# Designing a minibinder against a DUF4376 domain-containing protein

The target is a DUF4376 domain-containing protein from an unclassified Methylobacterium.

Target sequence: MAYAYEAHLAAEAGGTTWDGWAVAVNERALTRTLSEVTATLLDARKDSDPWTFADGVDRPLTNDRLKVLSLQIRRHIGVCLAVYNQVAAGIGAGAITTAEVDGAFADVDAIVLKAAS

Starting binder sequence: DLDILFDFLFRQPSLSPAQRARLERAIRAWRRARRRGSGRPARREFSPAFYYLVFVVLDILEALKLI

The two are predicted to dock like this:
Amino acid sequence: MAYAYEAHLAAEAGGTTWDGWAVAVNERALTRTLSEVTATLLDARKDSDPWTFADGVDRPLTNDRLKVLSLQIRRHIGVCLAVYNQVAAGIGAGAITTAEVDGAFADVDAIVLKAAS
Amino acid sequence: DLDILFDFLFRQPSLSPAQRARLERAIRAWRRARRRGSGRPARREFSPAFYYLVFVVLDILEALKLI
């Protein structure tokens, strides 16, 4: 249980990739994502406004692209949660090793990419 | 501050009772986890309740066609 829980947290916090750029998925990044989405919904964010990617570089991000990026973040969190639930059920049944936990979470990026296509 | 976003969502006429209950539960869980958080290691401050709240919010926004 503890191993799978820590693997889940590591996969979530490891970030995702969108349009070739590394995107952080930590509490600060998620707070900013929600703040910028809110500003977009209230017509207070401009298409020239930047976004800071995981490499620390600010790049312009239009409001429409911010919406797409936020959906990528949602998919990442959702896939990580789905993998954790499957792994936790397997541990409860006594049927899964730490190597199998690692293997399950190694697939997250591929699952997210496939869902985005 | 996230309260602005929550107020915005709760005012949406298309927000279903199920979506409202889901959002309220996620917010309550996050606020509860925040109150307990002092003294923990930094990595344990990545609250599962907050990640789930973000997921719920974005899921509802997509379902309402707002994103």

Every structure and every effect described here comes from comparing computed models, and none has been measured.

## Helix 3 against the target's helices

If the goal is tighter binding, is a binder with Y51R and L58E, both in helix 3, worth synthesizing? Probably not, as predicted binding looks unchanged. Y51 lies against target E12, V25, L30 and I77 and hydrogen bonds to the V25 backbone. Arginine keeps I77 and forms a salt bridge with E12. E58 stays against target L34 and R74, as leucine does, and adds a hydrogen bond to S70. The new polar pairings may offset the lost nonpolar contact. The starting design remains the incumbent, the best design so far.

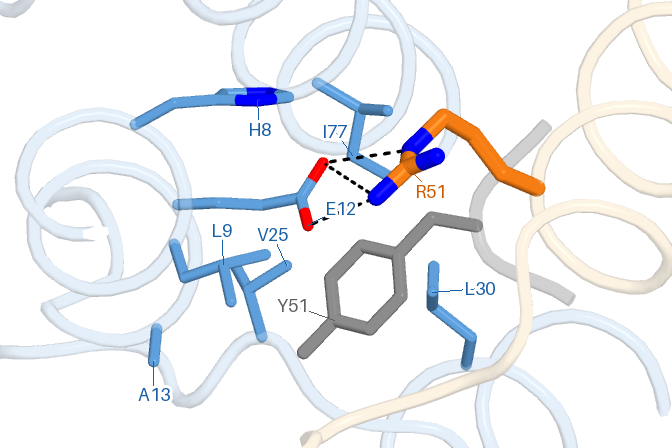
Y51R near target E12, V25, L30 and I77, with the old side chain in gray, the new one in orange and target residues in blue. Each close-up shows one of several predicted models, with close polar atoms joined by dashes; only those that persist from model to model count as bonds in the text.

Does F50Y, in helix 3, retain, exceed or fall short of the incumbent's binding? It is predicted to retain it. F50 rests on target E27, L30 and T31. Tyrosine keeps E27 and L30 and hydrogen bonds to T31, including its backbone. A hydroxyl must give up water to make such bonds, which may cancel their benefit. The change is not kept.

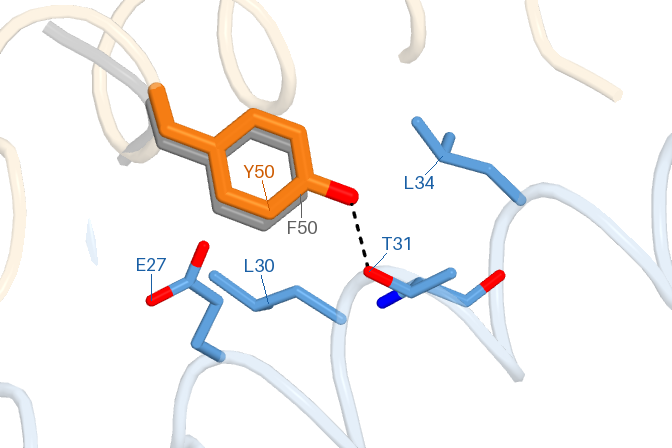
F50Y beside target E27, L30, T31 and L34.

Does Y51S improve the binder's affinity for the target? Yes, predicted affinity improves. Serine gives up the tyrosine's broad contact and its bond to the target V25 backbone, and hydrogen bonds to target E12 instead. Elsewhere, binder P48 reaches target L9 and binder V57 reaches target L34, while binder F46 leaves target A13.

A small residue here may let helix 3 settle more comfortably. That would fit the lack of gain with bulky arginine, although that change had a partner. Y51S is carried forward in the new incumbent.

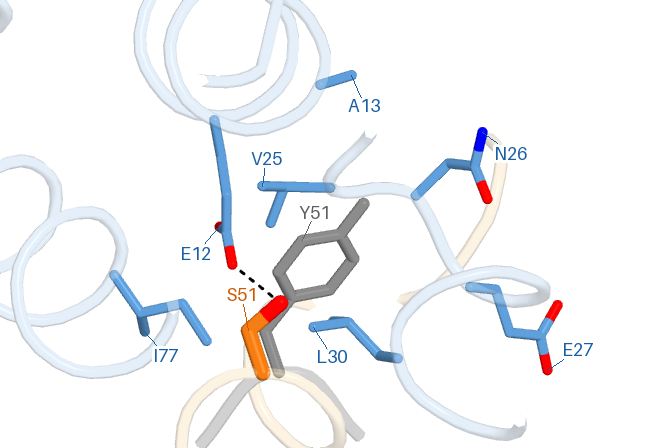
Y51S with target E12, V25, L30 and I77 around it.

## Aromatic side chains and the loop before helix 3

Is the effect of F8Y in helix 1 with F55H in helix 3 enhancing, neutral or detrimental? For modelled affinity, it is neutral. Either ring at binder position 8 covers target L41 and L42. F55 spans target R74, I77 and G78, whereas the smaller, more polar histidine loses G78 and hydrogen bonds to the R74 backbone. The exchange appears even, and neither change is kept.

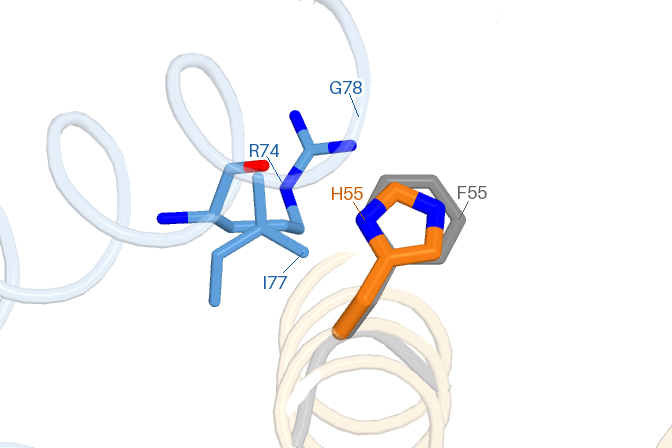
F55H beside target R74, I77 and G78.

Do F46Y and F55Y, both in helix 3, make a poorer binder than the incumbent? No, the prediction is an equivalent binder. F46 only grazes target L9 and E27, while tyrosine settles against L9, E12 and N26 and hydrogen bonds to E12. Y55 keeps the phenylalanine's partners, and binder F8 slips off target L42. A fuller set of contacts at one position need not improve the whole, and the incumbent stands.

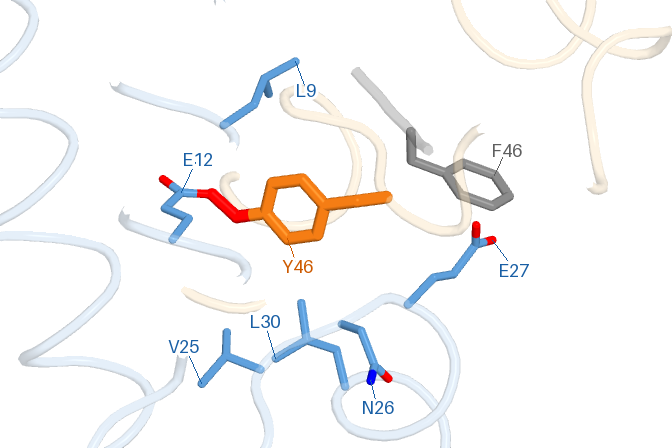
F46Y near target L9, E12, N26 and E27.

Is S38R, in the binder's loop, worth making for tighter binding? Probably not, since computed binding is about the same. Neither serine nor arginine holds a steady contact with the target, so the added charge has no evident partner. Binder F8 again loses target L42, and the change is dropped.

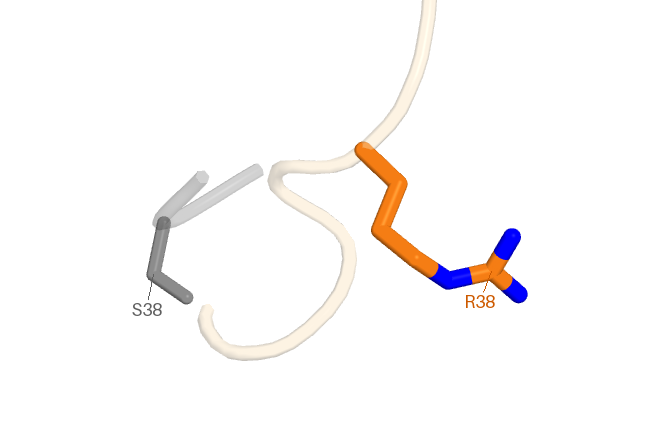
S38R, with the old binder laid onto the new pose and no target residue close enough to draw.

With F8Y in helix 1 and G39S in the loop, does the binder match, exceed or trail the incumbent? It matches it in predicted binding. Y8 sits on target L41 and L42 just as phenylalanine does, suggesting that the hydroxyl adds little beside these leucines. Position 39 has no lasting partner before or after. Binder S51 picks up target I77, but neither change is adopted.

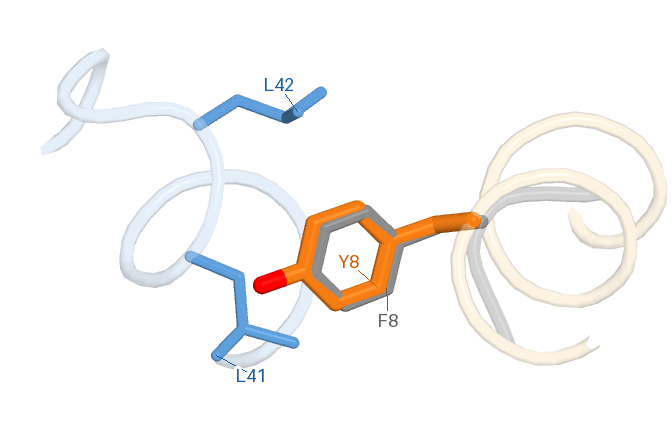
F8Y against target L41 and L42.

## Helix 3 and the ends of the chain

Do F55N in helix 3 and I67E at the binder's C-terminus improve affinity? No, predicted affinity drops sharply. In the incumbent, F55 covers target R74, I77 and G78, and I67 leans on target K67 and L71. The variant cannot be placed reliably on the target, so it offers no new contacts to interpret. Trading hydrophobic side chains for a small amide and an acid plausibly strips away needed nonpolar surface, but neither change can be blamed alone. Both are discarded.

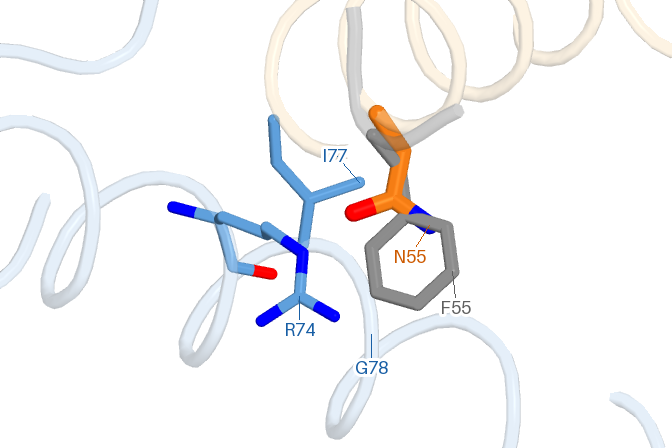
F55N with target R74, I77 and G78.

How should G39S in the loop with F55Y in helix 3 be classed: enhancing, neutral or detrimental? The predicted effect is neutral. Serine, like glycine, finds no steady hold on the target. Tyrosine lies across target R74, I77 and G78 as phenylalanine does, so this site seems to accept a hydroxyl without rewarding it. The incumbent is unchanged.

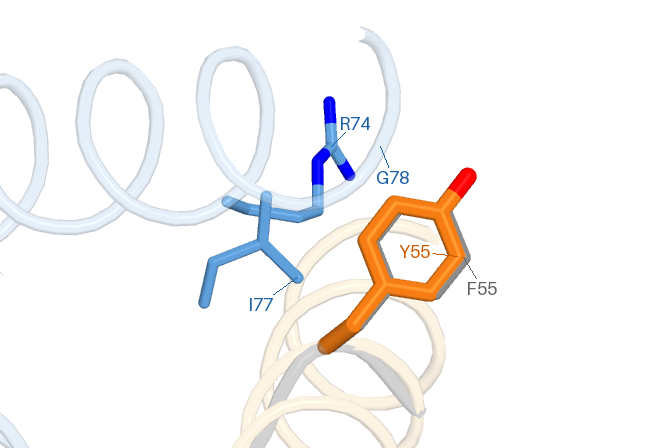
F55Y beside target R74, I77 and G78.

Does pairing L2H, in the N-terminal loop, with F46Y in helix 3 give a poorer binder? No, it is predicted to be a better one. L2 touches target L34, and histidine reaches both L34 and the polar T31. Tyrosine replaces the glancing contact of F46 by lying on target L9, E12 and A13, with a hydrogen bond to E12. Binder F8, P48 and V54 lose target L42, Y5 and I77, respectively.

F46Y brings no gain in its earlier pairing, but neither change is tested alone, so the credit belongs to the pair. Both join Y51S in the incumbent.

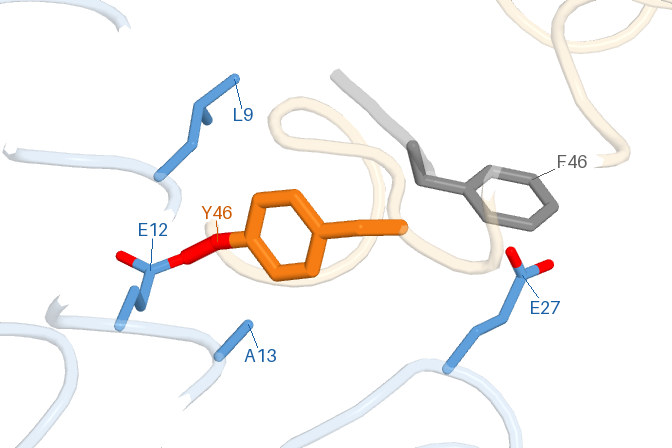
F46Y near target L9, E12, A13 and E27.

Would H2F with F55Y be worth synthesizing for a tighter hold? Probably not, because modelled binding holds level. Phenylalanine meets target T31 and L34 just as histidine does, and Y55 keeps target R74, I77 and G78. This suggests that the N-terminal site does not specifically need histidine's polar nitrogens. Neither change is carried forward.

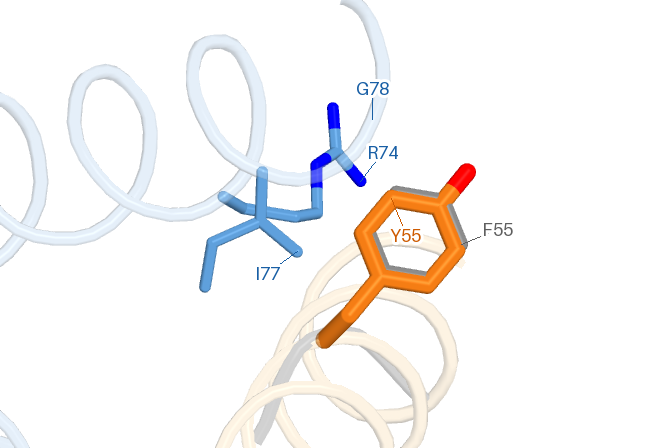
F55Y alongside target R74, I77 and G78.

## Along helix 3 and its preceding loop

Does the variant with P41R and P48S, both early in helix 3, retain, exceed or fall short of the incumbent's binding? It exceeds it in the prediction. Position 41 has no steady target contact in either form, and S48 only brushes target Y5 and L9, where proline rests on L9. The new contacts arise between the two positions: binder R44 now lies against target Y5 and E6 and forms a salt bridge with E6. Meanwhile, binder Y46 lets go of target L9 and E12.

Proline restricts the backbone and cannot donate a helical hydrogen bond, so these replacements may let the stretch reshape and present R44. Their separate effects are unknown, and both enter the incumbent.

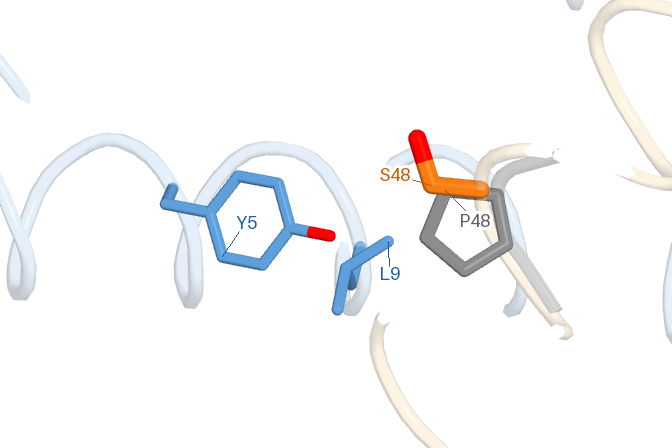
P48S near target Y5 and L9.

Can S38R in the loop, together with F55H in helix 3, improve affinity? No, predicted affinity is steady. Arginine again finds no lasting partner on the target. Histidine holds target R74 and I77 but not G78, a loss that seems to cost little. The incumbent stays.

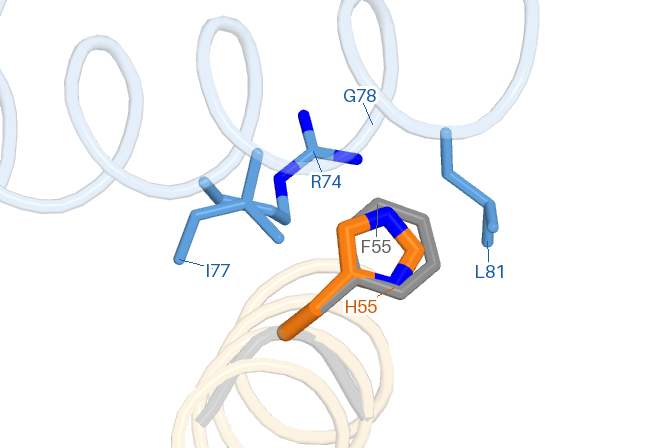
F55H with target R74, I77, G78 and L81.

Taken alone, is F55H enhancing, neutral or detrimental? Its computed effect on affinity is neutral. Histidine keeps target R74 and I77, loses G78 and hydrogen bonds to the R74 backbone, while binder S51 gains target I77. This trial isolates the change, showing that a more polar ring can stand in for phenylalanine in the model. It brings no advantage, so F55 remains.

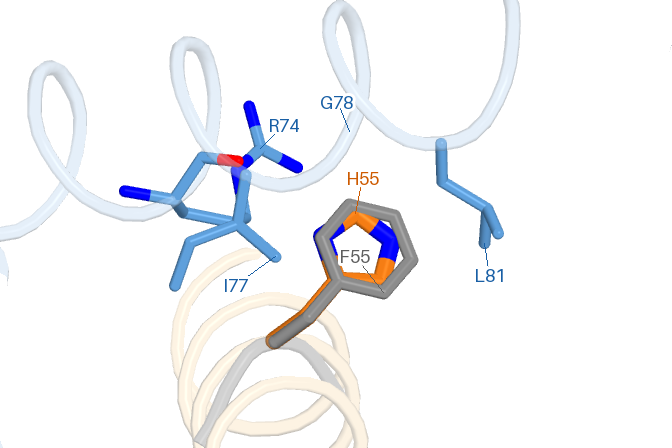
F55H beside target R74, I77, G78 and L81.

## The contact faces of helices 1 and 3

Is the variant with L5F in helix 1 and E62A in helix 3 a poorer binder than the incumbent? Yes, it is predicted to be poorer. Binder L5 fits against target L34 and T38, while the bulkier phenylalanine keeps only T38. E62 lies on target L71 and forms a salt bridge with R74, whereas alanine loses the bridge and scarcely reaches L71. Binder H2, R44 and V54 also lose target T31, Y5 and I77, respectively. Poorer fit, the missing charge pair or both could be responsible, and neither change is kept.

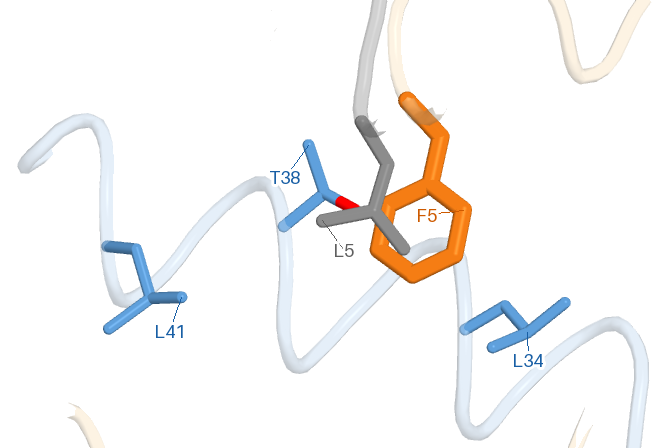
L5F near target L34, T38 and L41.

Is I4M, in helix 1, worth making if the aim is tighter binding? Probably not, as binding is expected to stay the same. Isoleucine only skims target T38 and L42, and the longer, more flexible methionine does no more. The position appears to lie at the rim of the interface, and I4 stays.

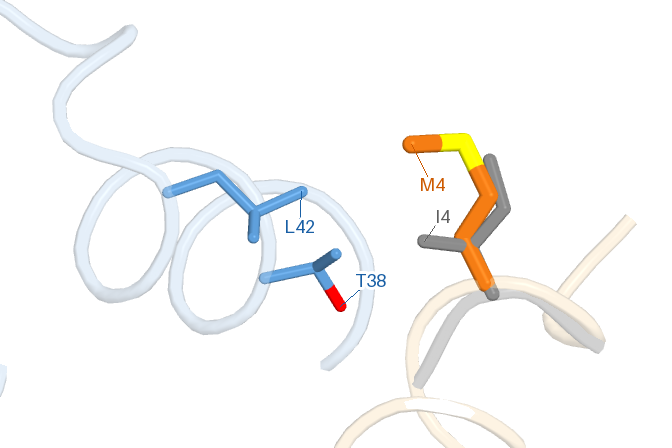
I4M near target T38 and L42.

Do S48A and D59E, both in helix 3, leave binding above, below or level with the incumbent's? They leave it level in the model. Alanine, like serine, makes only faint contact with target Y5 and L9. Glutamate keeps the charge of D59 but loses its salt bridge to target R74. A new bridge between binder R43 and target E27 may compensate, although binder R44 and V54 lose target Y5 and I77. Neither change is adopted.

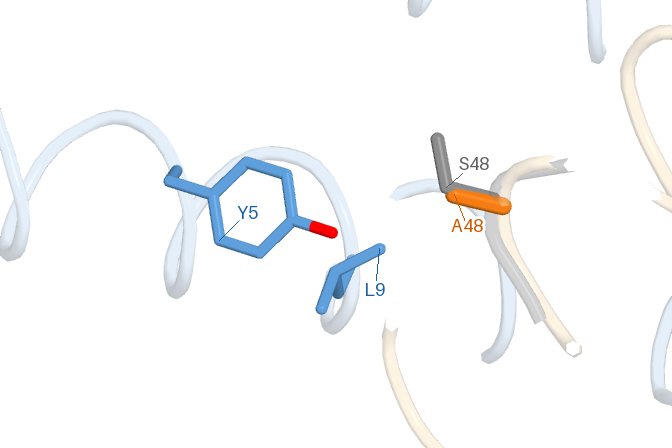
S48A beside target Y5 and L9.

Does affinity improve with F55I and V57L in helix 3? No, computed affinity holds steady. Isoleucine keeps target I77 but gives up R74 and G78, and leucine touches target L34 as valine does. Elsewhere, binder I4 gains target T38 and binder S48 hydrogen bonds to target Y5, while binder Y52 and V54 lose target L81 and I77. A ring at position 55 seems dispensable in this pairing, but the incumbent stands.

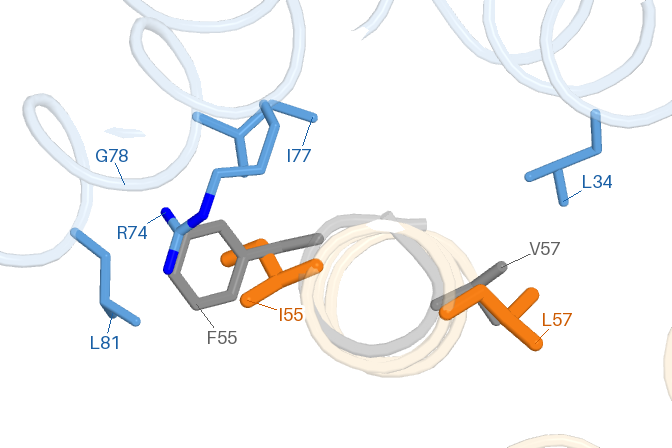
F55I and V57L with target L34, R74, I77, G78 and L81.

Is L5D, in helix 1, enhancing, neutral or detrimental to affinity? It is predicted to be detrimental. Leucine nestles against target L34 and T38, whereas aspartate holds no steady contact. Binder H2 also loses target T31 and L34, and new contacts from binder F8 to target L42 and binder L66 to target L41 do not make up the difference. A short, charged side chain probably prefers water to this largely nonpolar patch, loosening the nearby N-terminus too. L5 is retained.

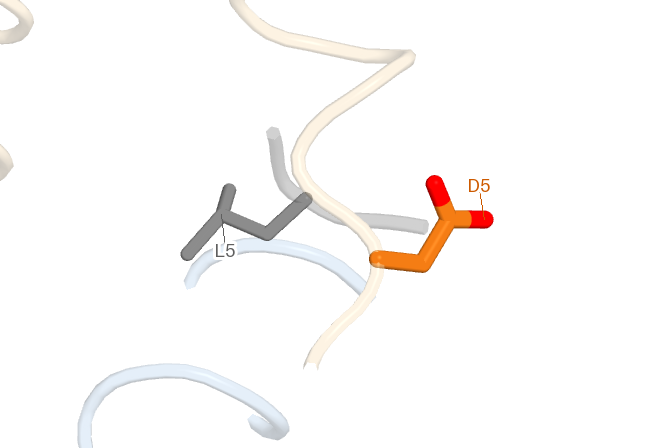
L5D, with the old binder laid onto the new pose and no target residue near enough to draw.

## The whole interface

The best design carries L2H, P41R, F46Y, P48S and Y51S. It is predicted to bind far better than the starting design, and its interface is modelled with confidence.

Final binder sequence: DHDILFDFLFRQPSLSPAQRARLERAIRAWRRARRRGSGRRARREYSSAFSYLVFVVLDILEALKLI

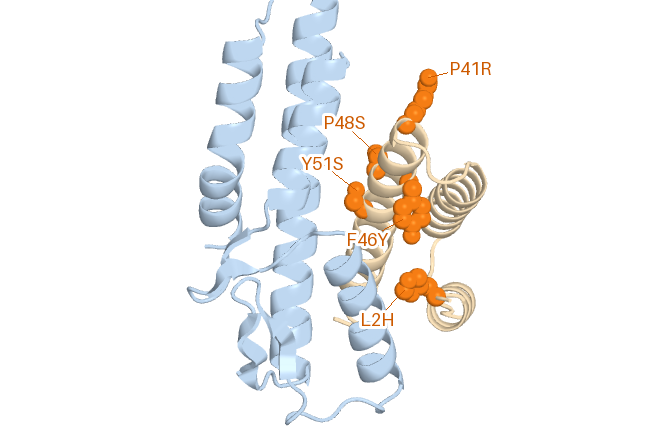
The final complex, with the target in pale blue, the binder in pale orange and the side chains that differ from the start as orange spheres.

The predictions favor a binder that lays a hydrophobic face along this target's helices. Binder F50, V54 and V57 cover the patch around target L30 and L34, while binder F8 and L61 meet target L41. Binder L58 lies on target S70 and R74, and binder I67 on target K67 and L71. Leucine is the best residue tried at binder position 5, against target L34 and T38. Binder position 55, over target I77, is more forgiving, accepting phenylalanine or histidine and, in paired changes, tyrosine or isoleucine. At binder position 2, either histidine or phenylalanine reaches target T31 and L34.

Around that face, the predictions favor a small polar serine at binder position 51, bonded to target E12. They also favor replacing both prolines early in helix 3, after which binder R44 pairs with target E6 and binder Y46 bonds to target E27. In the favored design, the acidic binder residues D59 and E62 complement target R74.

The predictions argue against aspartate at binder position 5, against combining L5F with E62A, and most strongly against combining F55N with I67E. They offer no reward for the changes tried at binder positions 4, 38 and 39, or for adding a hydroxyl to the binder's rings at 8, 50 and 55.